Researcher: What surface does the binder cover on this target, an FAD dependent oxidoreductase domain-containing protein from Flavobacteriales? The starting design is an 86-residue minibinder.

Target sequence: MEAKHIIFAEGFGMHANPYFNNLPLDGTKGELFIIKAPQLDLDVIVNTSVFILPLGDGLFKVGATYNWKDKTDLPTEEGKQELVERIQEIINCEFEIVSHFAGVRPTVRDRRPIVGTHSSSSSIHILNGLGTRGVMLGPAMAKALFESIESGIPLSKEINIDRFKPKNKR

Starting binder sequence: QHIFILDFNSPNFKDDFKEYAEEVLKRHGLDSEELLKKFKEKLKKFSQDELRKEMKDKAREFKNNPGAGDLDDFMLSFINYLKHAQ

Predicted starting complex, target first:
Amino acid sequence: MEAKHIIFAEGFGMHANPYFNNLPLDGTKGELFIIKAPQLDLDVIVNTSVFILPLGDGLFKVGATYNWKDKTDLPTEEGKQELVERIQEIINCEFEIVSHFAGVRPTVRDRRPIVGTHSSSSSIHILNGLGTRGVMLGPAMAKALFESIESGIPLSKEINIDRFKPKNKR
Amino acid sequence: QHIFILDFNSPNFKDDFKEYAEEVLKRHGLDSEELLKKFKEKLKKFSQDELRKEMKDKAREFKNNPGAGDLDDFMLSFINYLKHAQ
Repeated sequence: MEAKHIIFAEGFGMHANPYFNNLPLDGTKGELFIIKAPQLDLDVIVNTSVFILPLGDGLFKVGATYNWKDKTDLPTEEGKQELVERIQEIINCEFEIVSHFAGVRPTVRDRRPIVGTHSSSSSIHILNGLGTRGVMLGPAMAKALFESIESGIPLSKEINIDRFKPKNKR
Repeated sequence: QHIFILDFNSPNFKDDFKEYAEEVLKRHGLDSEELLKKFKEKLKKFSQDELRKEMKDKAREFKNNPGAGDLDDFMLSFINYLKHAQ
């Protein structure tokens, strides 16, 4: 069986793909809290040095730290302290940390998807860099890629693989 | 980046949400004329109070997402939810 086009959507598996292992996908660790702050009478989504998302019943989701070096999914004391300091810059009431959790995400430094066609293999394509947003972004990114392949409709500059300059070539 | 995002008690909550949602869609390459038109048409079907309720309900569902690294994850999830609502 021969396919006319191959689309790779491999997440971290991209590092083992000889067509795309030169792209700048990395891992970033984010640490997050669920806090309880019943005195906080704020019904606002805030996005500053951290985001604060009201959950109801005095609960809020807070995130995230951003670490390129630590590749574990384990909460840390350093991350906890950073989150506490950032929350205290935003709110001035007491809060209880209900949960502290962490995850490592496949991330491009500009935090945008990687979509497009291999520079020298016109039948080889990629759809990656979606992070935790794959379920939400995947269909729209797949449609955009399909339209680019079949109809020549340009991909947005913000998602296009062409935004990455190749390494120095000879 | 410091951004005031969305006050659930705003008398203009629906317009404020629409503006912010369009910025999020643009940041992620989802801002074609077709996609924005469909988003606006779906949004018309919600009253402001319905939108407040749905967004708070979705935030509670999103509480347990271990990979959510920023607010855009929540916003894109909610926008996608709205696209499938009647």

Modeller: It covers an exposed strand edge around the target's Ile45 and Asn47, a hydrophobic patch of Phe51, Leu53 and Leu55, and a loop and helix carrying Arg133, Met136 and Leu137. All structures and changes in binding here are computed, and none is measured.

Researcher: What does I3M do, near the binder's N-terminus?

Modeller: Predicted binding is essentially unchanged, so the starting design remains the current lead. Methionine keeps isoleucine's backbone hydrogen bond to target Asn47, a bond that needs no particular side chain.

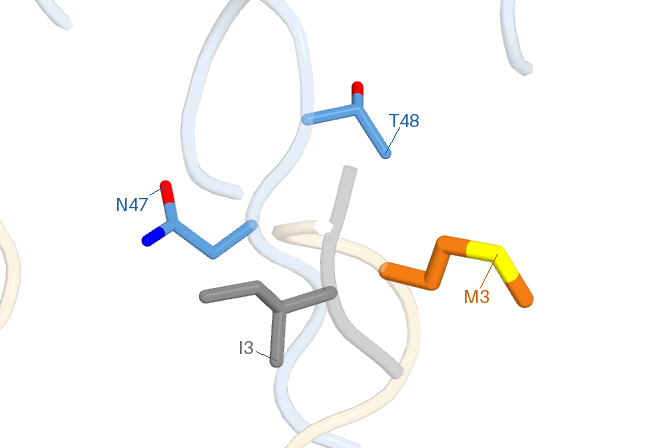
I3M beside target Asn47 and Thr48, with the old side chain gray, the new one orange and target residues blue. Only one of the repeated predictions is pictured each time, with dashes for its possible hydrogen bonds; only those that persist from model to model count as bonds in the text.

Researcher: How about Q1L, K63W, G69Q and F74V together?

Modeller: That is a large predicted loss, and the mutant has no reliable placement. In the lead, binder Lys63 rests against target Leu55 and Phe74 against Leu53, while Gln1 and Gly69 only graze the surface. Crowding by tryptophan or a gap left by valine could hurt, but the mutations can't be separated.

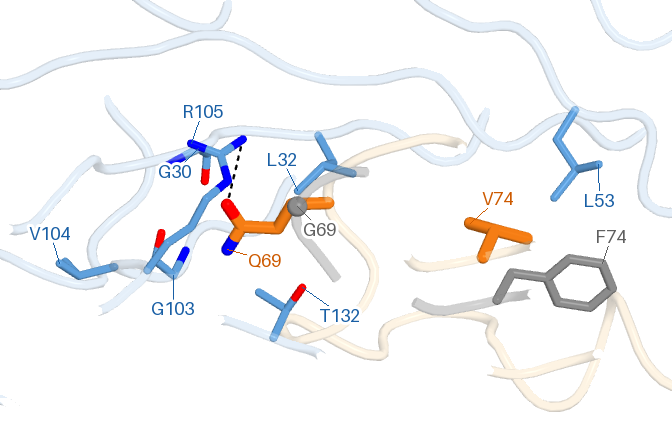
G69Q and F74V, with target residues including Leu32, Leu53 and Arg105.

Researcher: And G69Q alone, in the loop before the binder's fourth helix?

Modeller: It is a better predicted binder and becomes the current lead. Glycine has no side chain to offer, whereas glutamine lies against target Gly30, Leu32 and Arg105, hydrogen bonding to Arg105 and the backbones of Gly30 and Gly103. It seems to fill an unused polar site, so the previous loss probably comes from the other mutations.

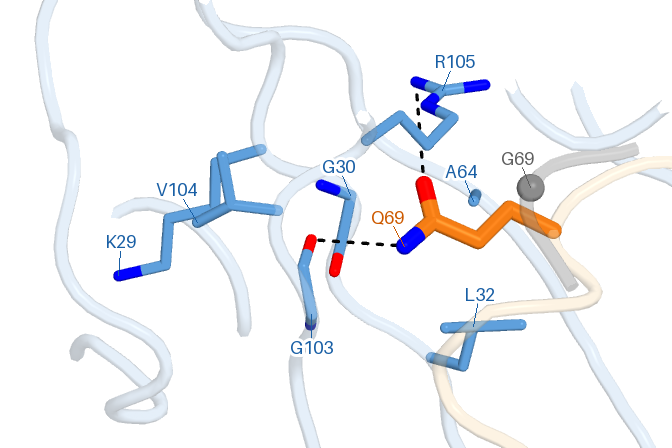
G69Q among target Gly30, Leu32, Gly103 and Arg105.

Researcher: What happens with F8L and F74K?

Modeller: The modelled interaction gets much weaker, with no dependable binding mode. In the lead, binder Phe8 covers target Asp43 and Ile45 and bonds to the Asp43 backbone, while Phe74 meets Leu53. Leucine offers less surface and lysine brings charge to a hydrophobic patch, so either could be responsible.

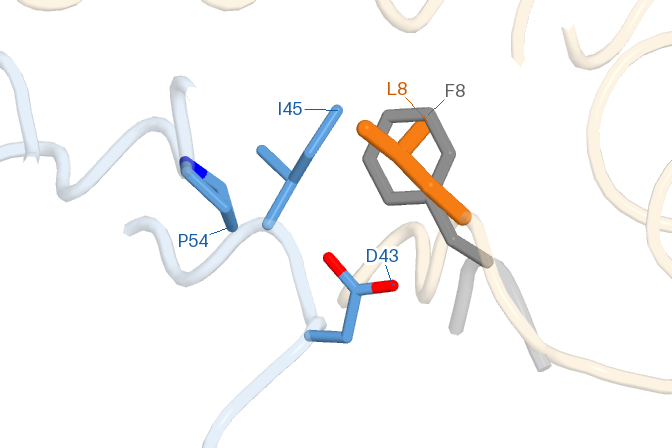
F8L laid onto the earlier design's pose, with target Asp43, Ile45 and Pro54.

Researcher: What about N9K with H28D, in the binder's first helix?

Modeller: This mutant is predicted to bind more weakly. Binder Asp28 makes a salt bridge with target Arg133, where histidine simply rested, and Lys9 touches Asp43 more than asparagine did. The charges look complementary, but backbone bonds from the binder's N-terminus to target Ile45 and Asn47 disappear, which may offset any benefit.

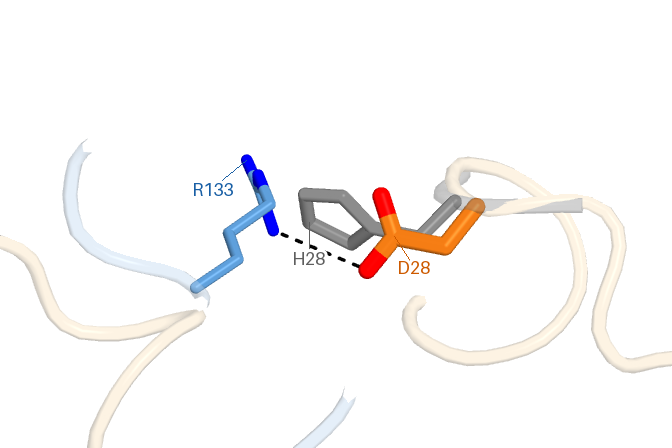
H28D next to target Arg133.

Researcher: How do M55S and F74P, in the binder's third and fourth helices, fare?

Modeller: They give a far poorer predicted binder. Serine loses methionine's light contact with target Ile45. Proline touches Ile45 and Phe51 as well as phenylalanine's partner Leu53, but the binder shifts and its strand pairing rearranges. Proline may distort the helix, though its effect isn't isolated.

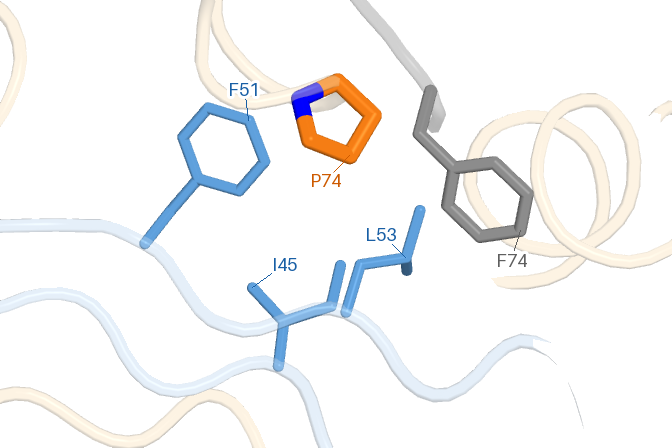
F74P with target Ile45, Phe51 and Leu53.

Researcher: What does I3V do?

Modeller: It is level with the current lead by the score and isn't kept. The backbone bond from binder position 3 to target Asn47 fades, while binder Glu34 gains a salt bridge with target Lys143. That backbone bond appears dispensable by itself.

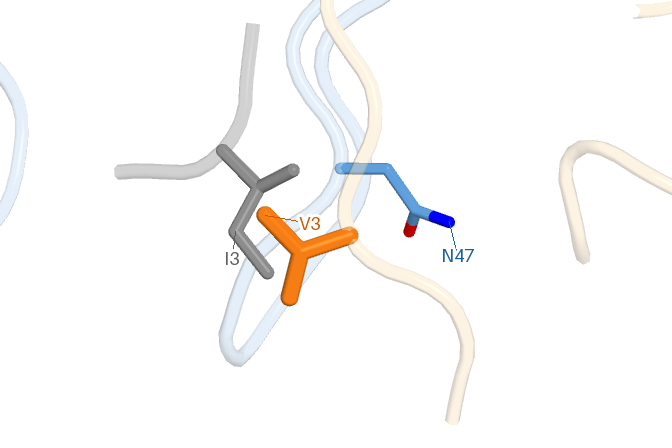
I3V near target Asn47, with the old binder laid onto the new pose.

Researcher: And Q69D?

Modeller: It is far inferior by the score. Glutamine's hydrogen bonds to target Gly30, Gly103 and Arg105 vanish, and aspartate only brushes Leu32, Phe51 and Lys61. An acid might seem suited to Arg105, but this one is probably too short to fill the site and costly to strip of water.

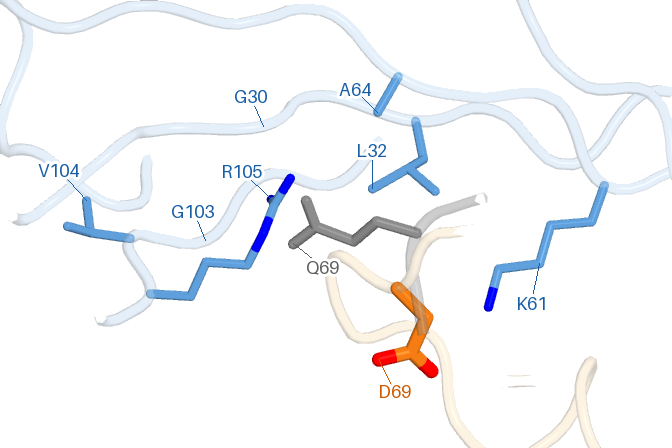
Q69D with target Gly30, Leu32, Lys61, Gly103 and Arg105.

Researcher: What about K56E, in the binder's third helix?

Modeller: The modelled interaction gets weaker. Lysine forms a salt bridge with target Asp43, whereas glutamate merely skims target Gly56. Swapping attraction for likely repulsion is a plausible cause, and some contacts elsewhere go too.

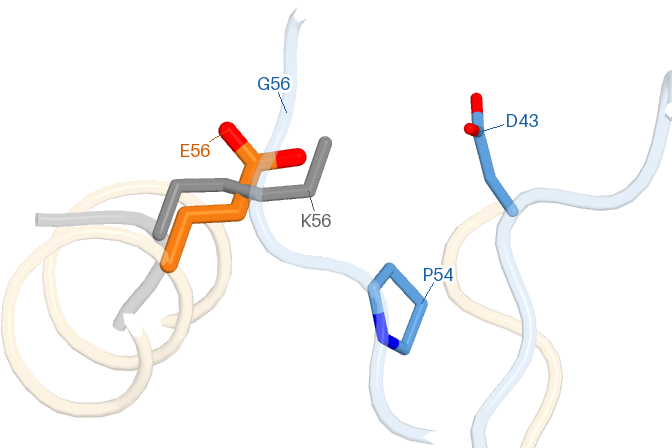
K56E with target Asp43, Pro54 and Gly56.

Researcher: How does K58F with L71G compare?

Modeller: It is a predicted gain, and both mutations enter the current lead. Binder position 58 has no lasting target contact either way. Leu71 lay against target Ile45, Asn47 and Phe51, and glycine trades that for a backbone hydrogen bond to Asn47. The binder's N-terminal pairing also rearranges, with His2 and Phe4 now bonding to Asn47. Removing bulk may let the strand settle differently, but neither mutation is tested alone.

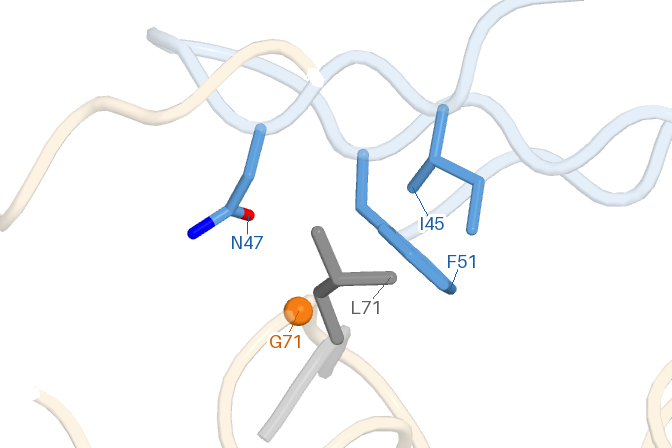
L71G with target Ile45, Asn47 and Phe51.

Researcher: What do F8W and A68K do, both in binder loops?

Modeller: Predicted binding holds steady, and the lead stays. Tryptophan keeps phenylalanine's contacts with target Asp43, Ile45 and Pro54, suggesting room for a larger ring. Lysine retains alanine's backbone bond to target Lys61. Binder Asp70 and Asp73 lose their salt bridges to target Arg133 without evident net cost.

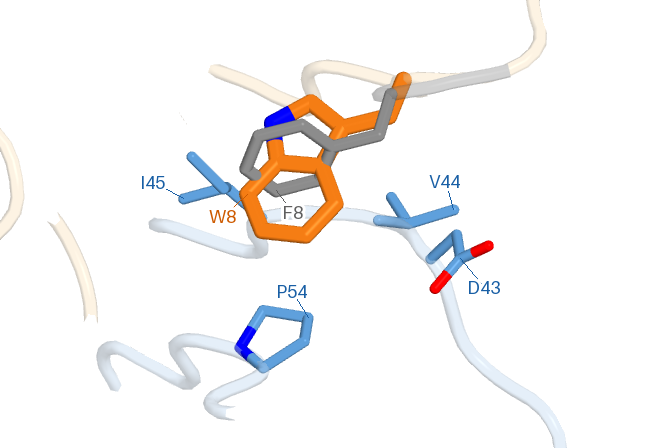
F8W with target Asp43, Val44, Ile45 and Pro54.

Researcher: And D7Y, R60I, K63E and P66I?

Modeller: That mutant is predicted to bind far more weakly, and its position on the target is uncertain. In the lead, binder Asp7 touches target Val44, Arg60 bonds to the Leu55 backbone, Lys63 meets Leu55 and Lys61, and Pro66 sits against Phe101. With all these disturbed at once, the cause is unresolved.

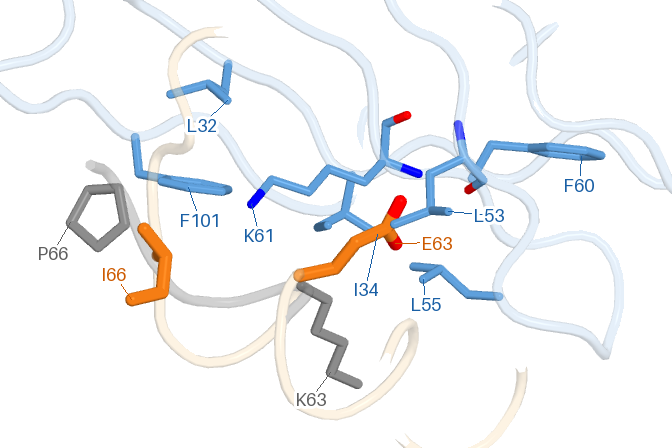
K63E and P66I laid onto the earlier design's pose, with target Leu55, Lys61 and Phe101.

Researcher: What about L30I with R60L?

Modeller: There is no real predicted change, so neither is kept. Binder Ile30 holds target Leu137 but loses leucine's contact with Met136. Binder Leu60 replaces arginine's hydrogen bond to the target's Leu55 backbone with nonpolar contact, so that residue seems to accept either approach.

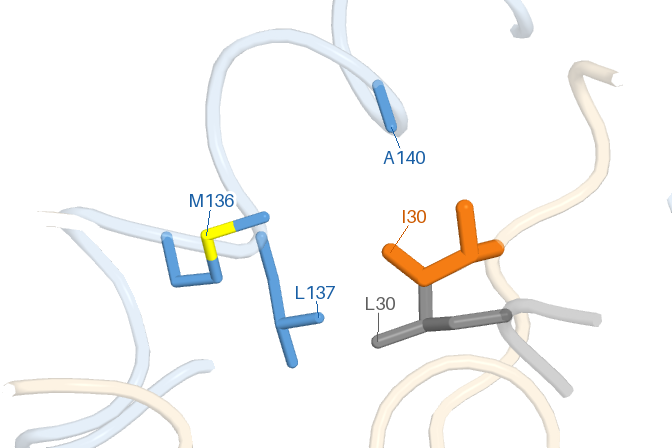
L30I with target Met136, Leu137 and Ala140.

Researcher: How do K63A, G67Y, A68I and S77A fare?

Modeller: The mutant is superior by the score and becomes the current lead, with all of them carried forward. Binder Tyr67 spreads across target Gly103, Val104, Arg105 and Thr132, where glycine made a backbone bond to Thr132. Binder Ala63 and Ile68 preserve the backbone bonds to target Lys61, Ala63 still touches Leu55, and position 77 stays off the interface. The tyrosine is the most visible change, but it can't be credited alone.

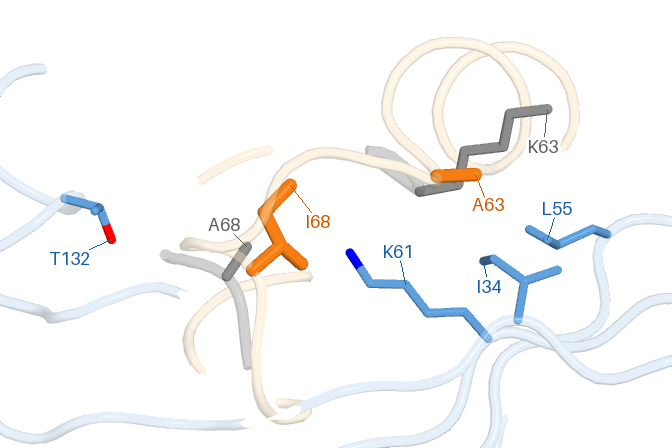
K63A and A68I with target Ile34, Leu55, Lys61 and Thr132.

Researcher: What happens with F4Q, K56L, P66L and N80F?

Modeller: The result is a poorer predicted binder. Binder Gln4 loses phenylalanine's backbone pairing with target Asn47, Leu56 trades the Asp43 salt bridge for contact with Leu55, and Leu66 keeps Phe101 but loses Gly103. Binder Phe80 extends from target Val135 to Met136 and Pro139, apparently without compensating. The lost salt bridge echoes K56E, though the blame may be shared.

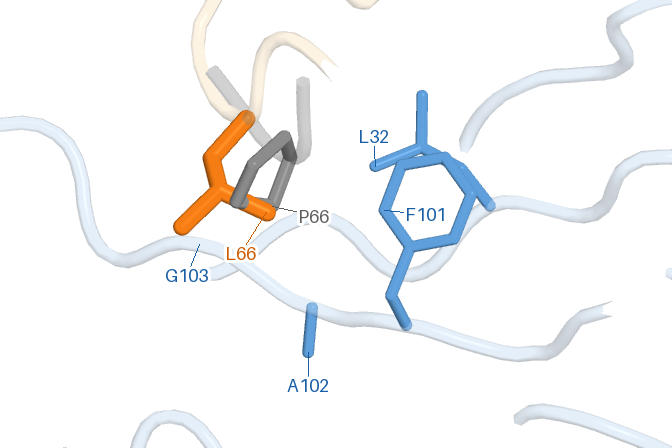
P66L with target Leu32, Phe101, Ala102 and Gly103.

Researcher: And Y67H alone?

Modeller: The modelled interaction is about as strong, and the lead keeps tyrosine. Histidine only grazes target Val104 and Arg105, so tyrosine's broad contact seems unnecessary. That cautions against assigning the earlier gain to it.

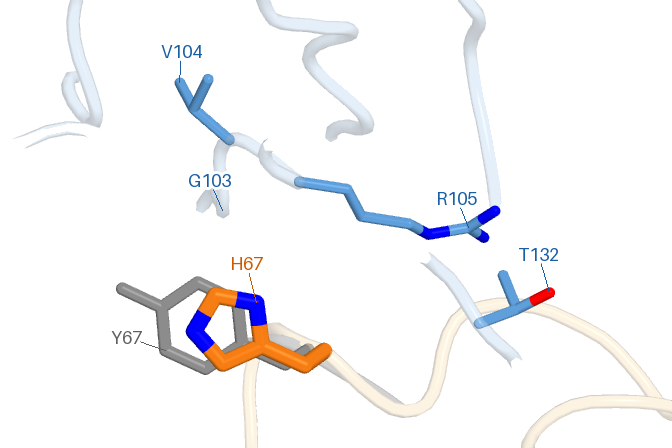
Y67H with target Gly103, Val104, Arg105 and Thr132.

Researcher: What about I3P, Q69F, D72E and N80L?

Modeller: It ties with the lead by the score and isn't adopted. Binder Phe69 loses glutamine's hydrogen bonds but fills the same site against target Gly30, Leu32, Ala64, Gly103 and Arg105. Binder Pro3 loosens contact with target Thr48, position 72 remains marginal, and position 80 moves from target Val135 to Met136. Filling the site may matter as much as hydrogen bonding, although the other mutations could mask a cost.

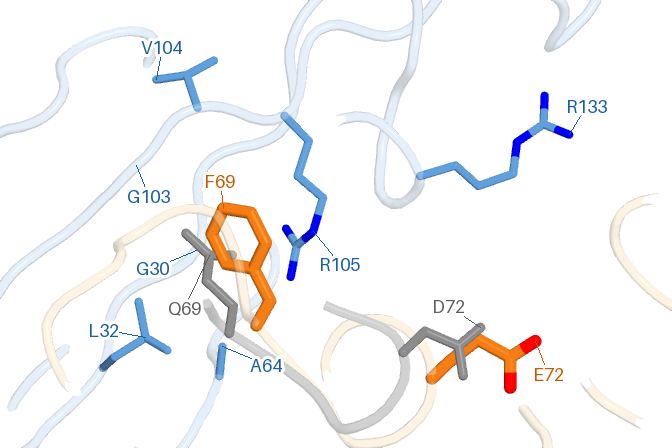
Q69F and D72E with target Gly30, Leu32, Arg105 and Arg133.

Researcher: What do D7S and K18E do?

Modeller: Predicted binding hardly moves, and neither is kept. Binder Ser7 makes less contact with target Val44 than aspartate, and binder Asn9 loses a hydrogen bond to target Asp43. Position 18 stays away from the target. These contacts look peripheral.

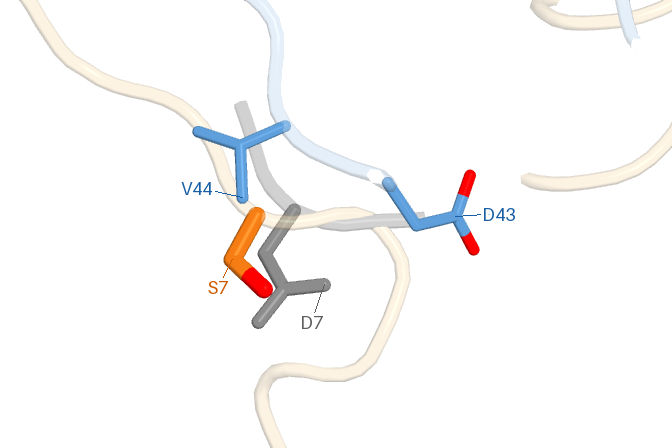
D7S with target Asp43 and Val44.

Researcher: Which design is best overall?

Modeller: The one carrying K58F, K63A, G67Y, A68I, G69Q, L71G and S77A. It is predicted to bind far more tightly than the start, with a confidently modelled interface.

Final binder sequence: QHIFILDFNSPNFKDDFKEYAEEVLKRHGLDSEELLKKFKEKLKKFSQDELRKEMKDFAREFANNPYIQDGDDFMLAFINYLKHAQ

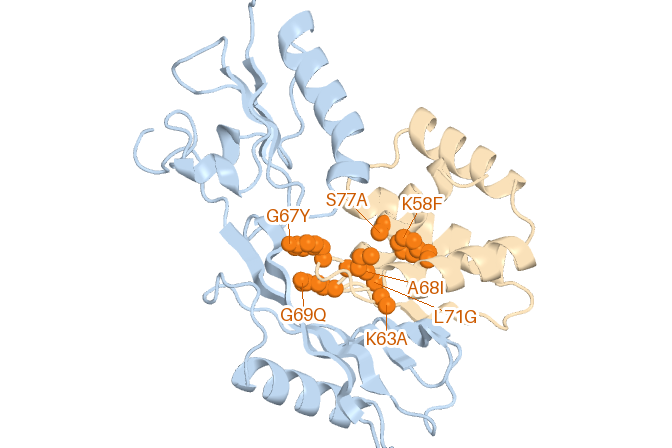
The final complex, with the target pale blue, the binder pale orange and side chains that differ from the start as orange spheres.

Researcher: So what does this target want from a binder?

Modeller: The predictions favor a side chain at binder position 69 that fills the site between target Gly30, Leu32, Gly103 and Arg105. Glutamine has the clearest support, phenylalanine appears tolerated, and aspartate is one to avoid. They also favor lysine over an acid at binder position 56, facing target Asp43.

Along target Asp43 to Asn47, the favored design pairs backbones through binder Phe4, Leu6 and Phe8, with an aromatic ring at 8 and, alongside Phe58, glycine at 71. Binder Phe74, over target Ile45, Phe51 and Leu53, is best retained: every mutant replacing it is a large predicted loss, though always with other mutations present.

The loop spanning binder positions 63 to 68 holds target Lys61 through its backbone and accepts several side chains, and positions 3 and 7 also look permissive. The predictions give little reason to chase salt bridges to target Arg133, and favor filling the site beside Arg105 while preserving the strand pairing and hydrophobic cover.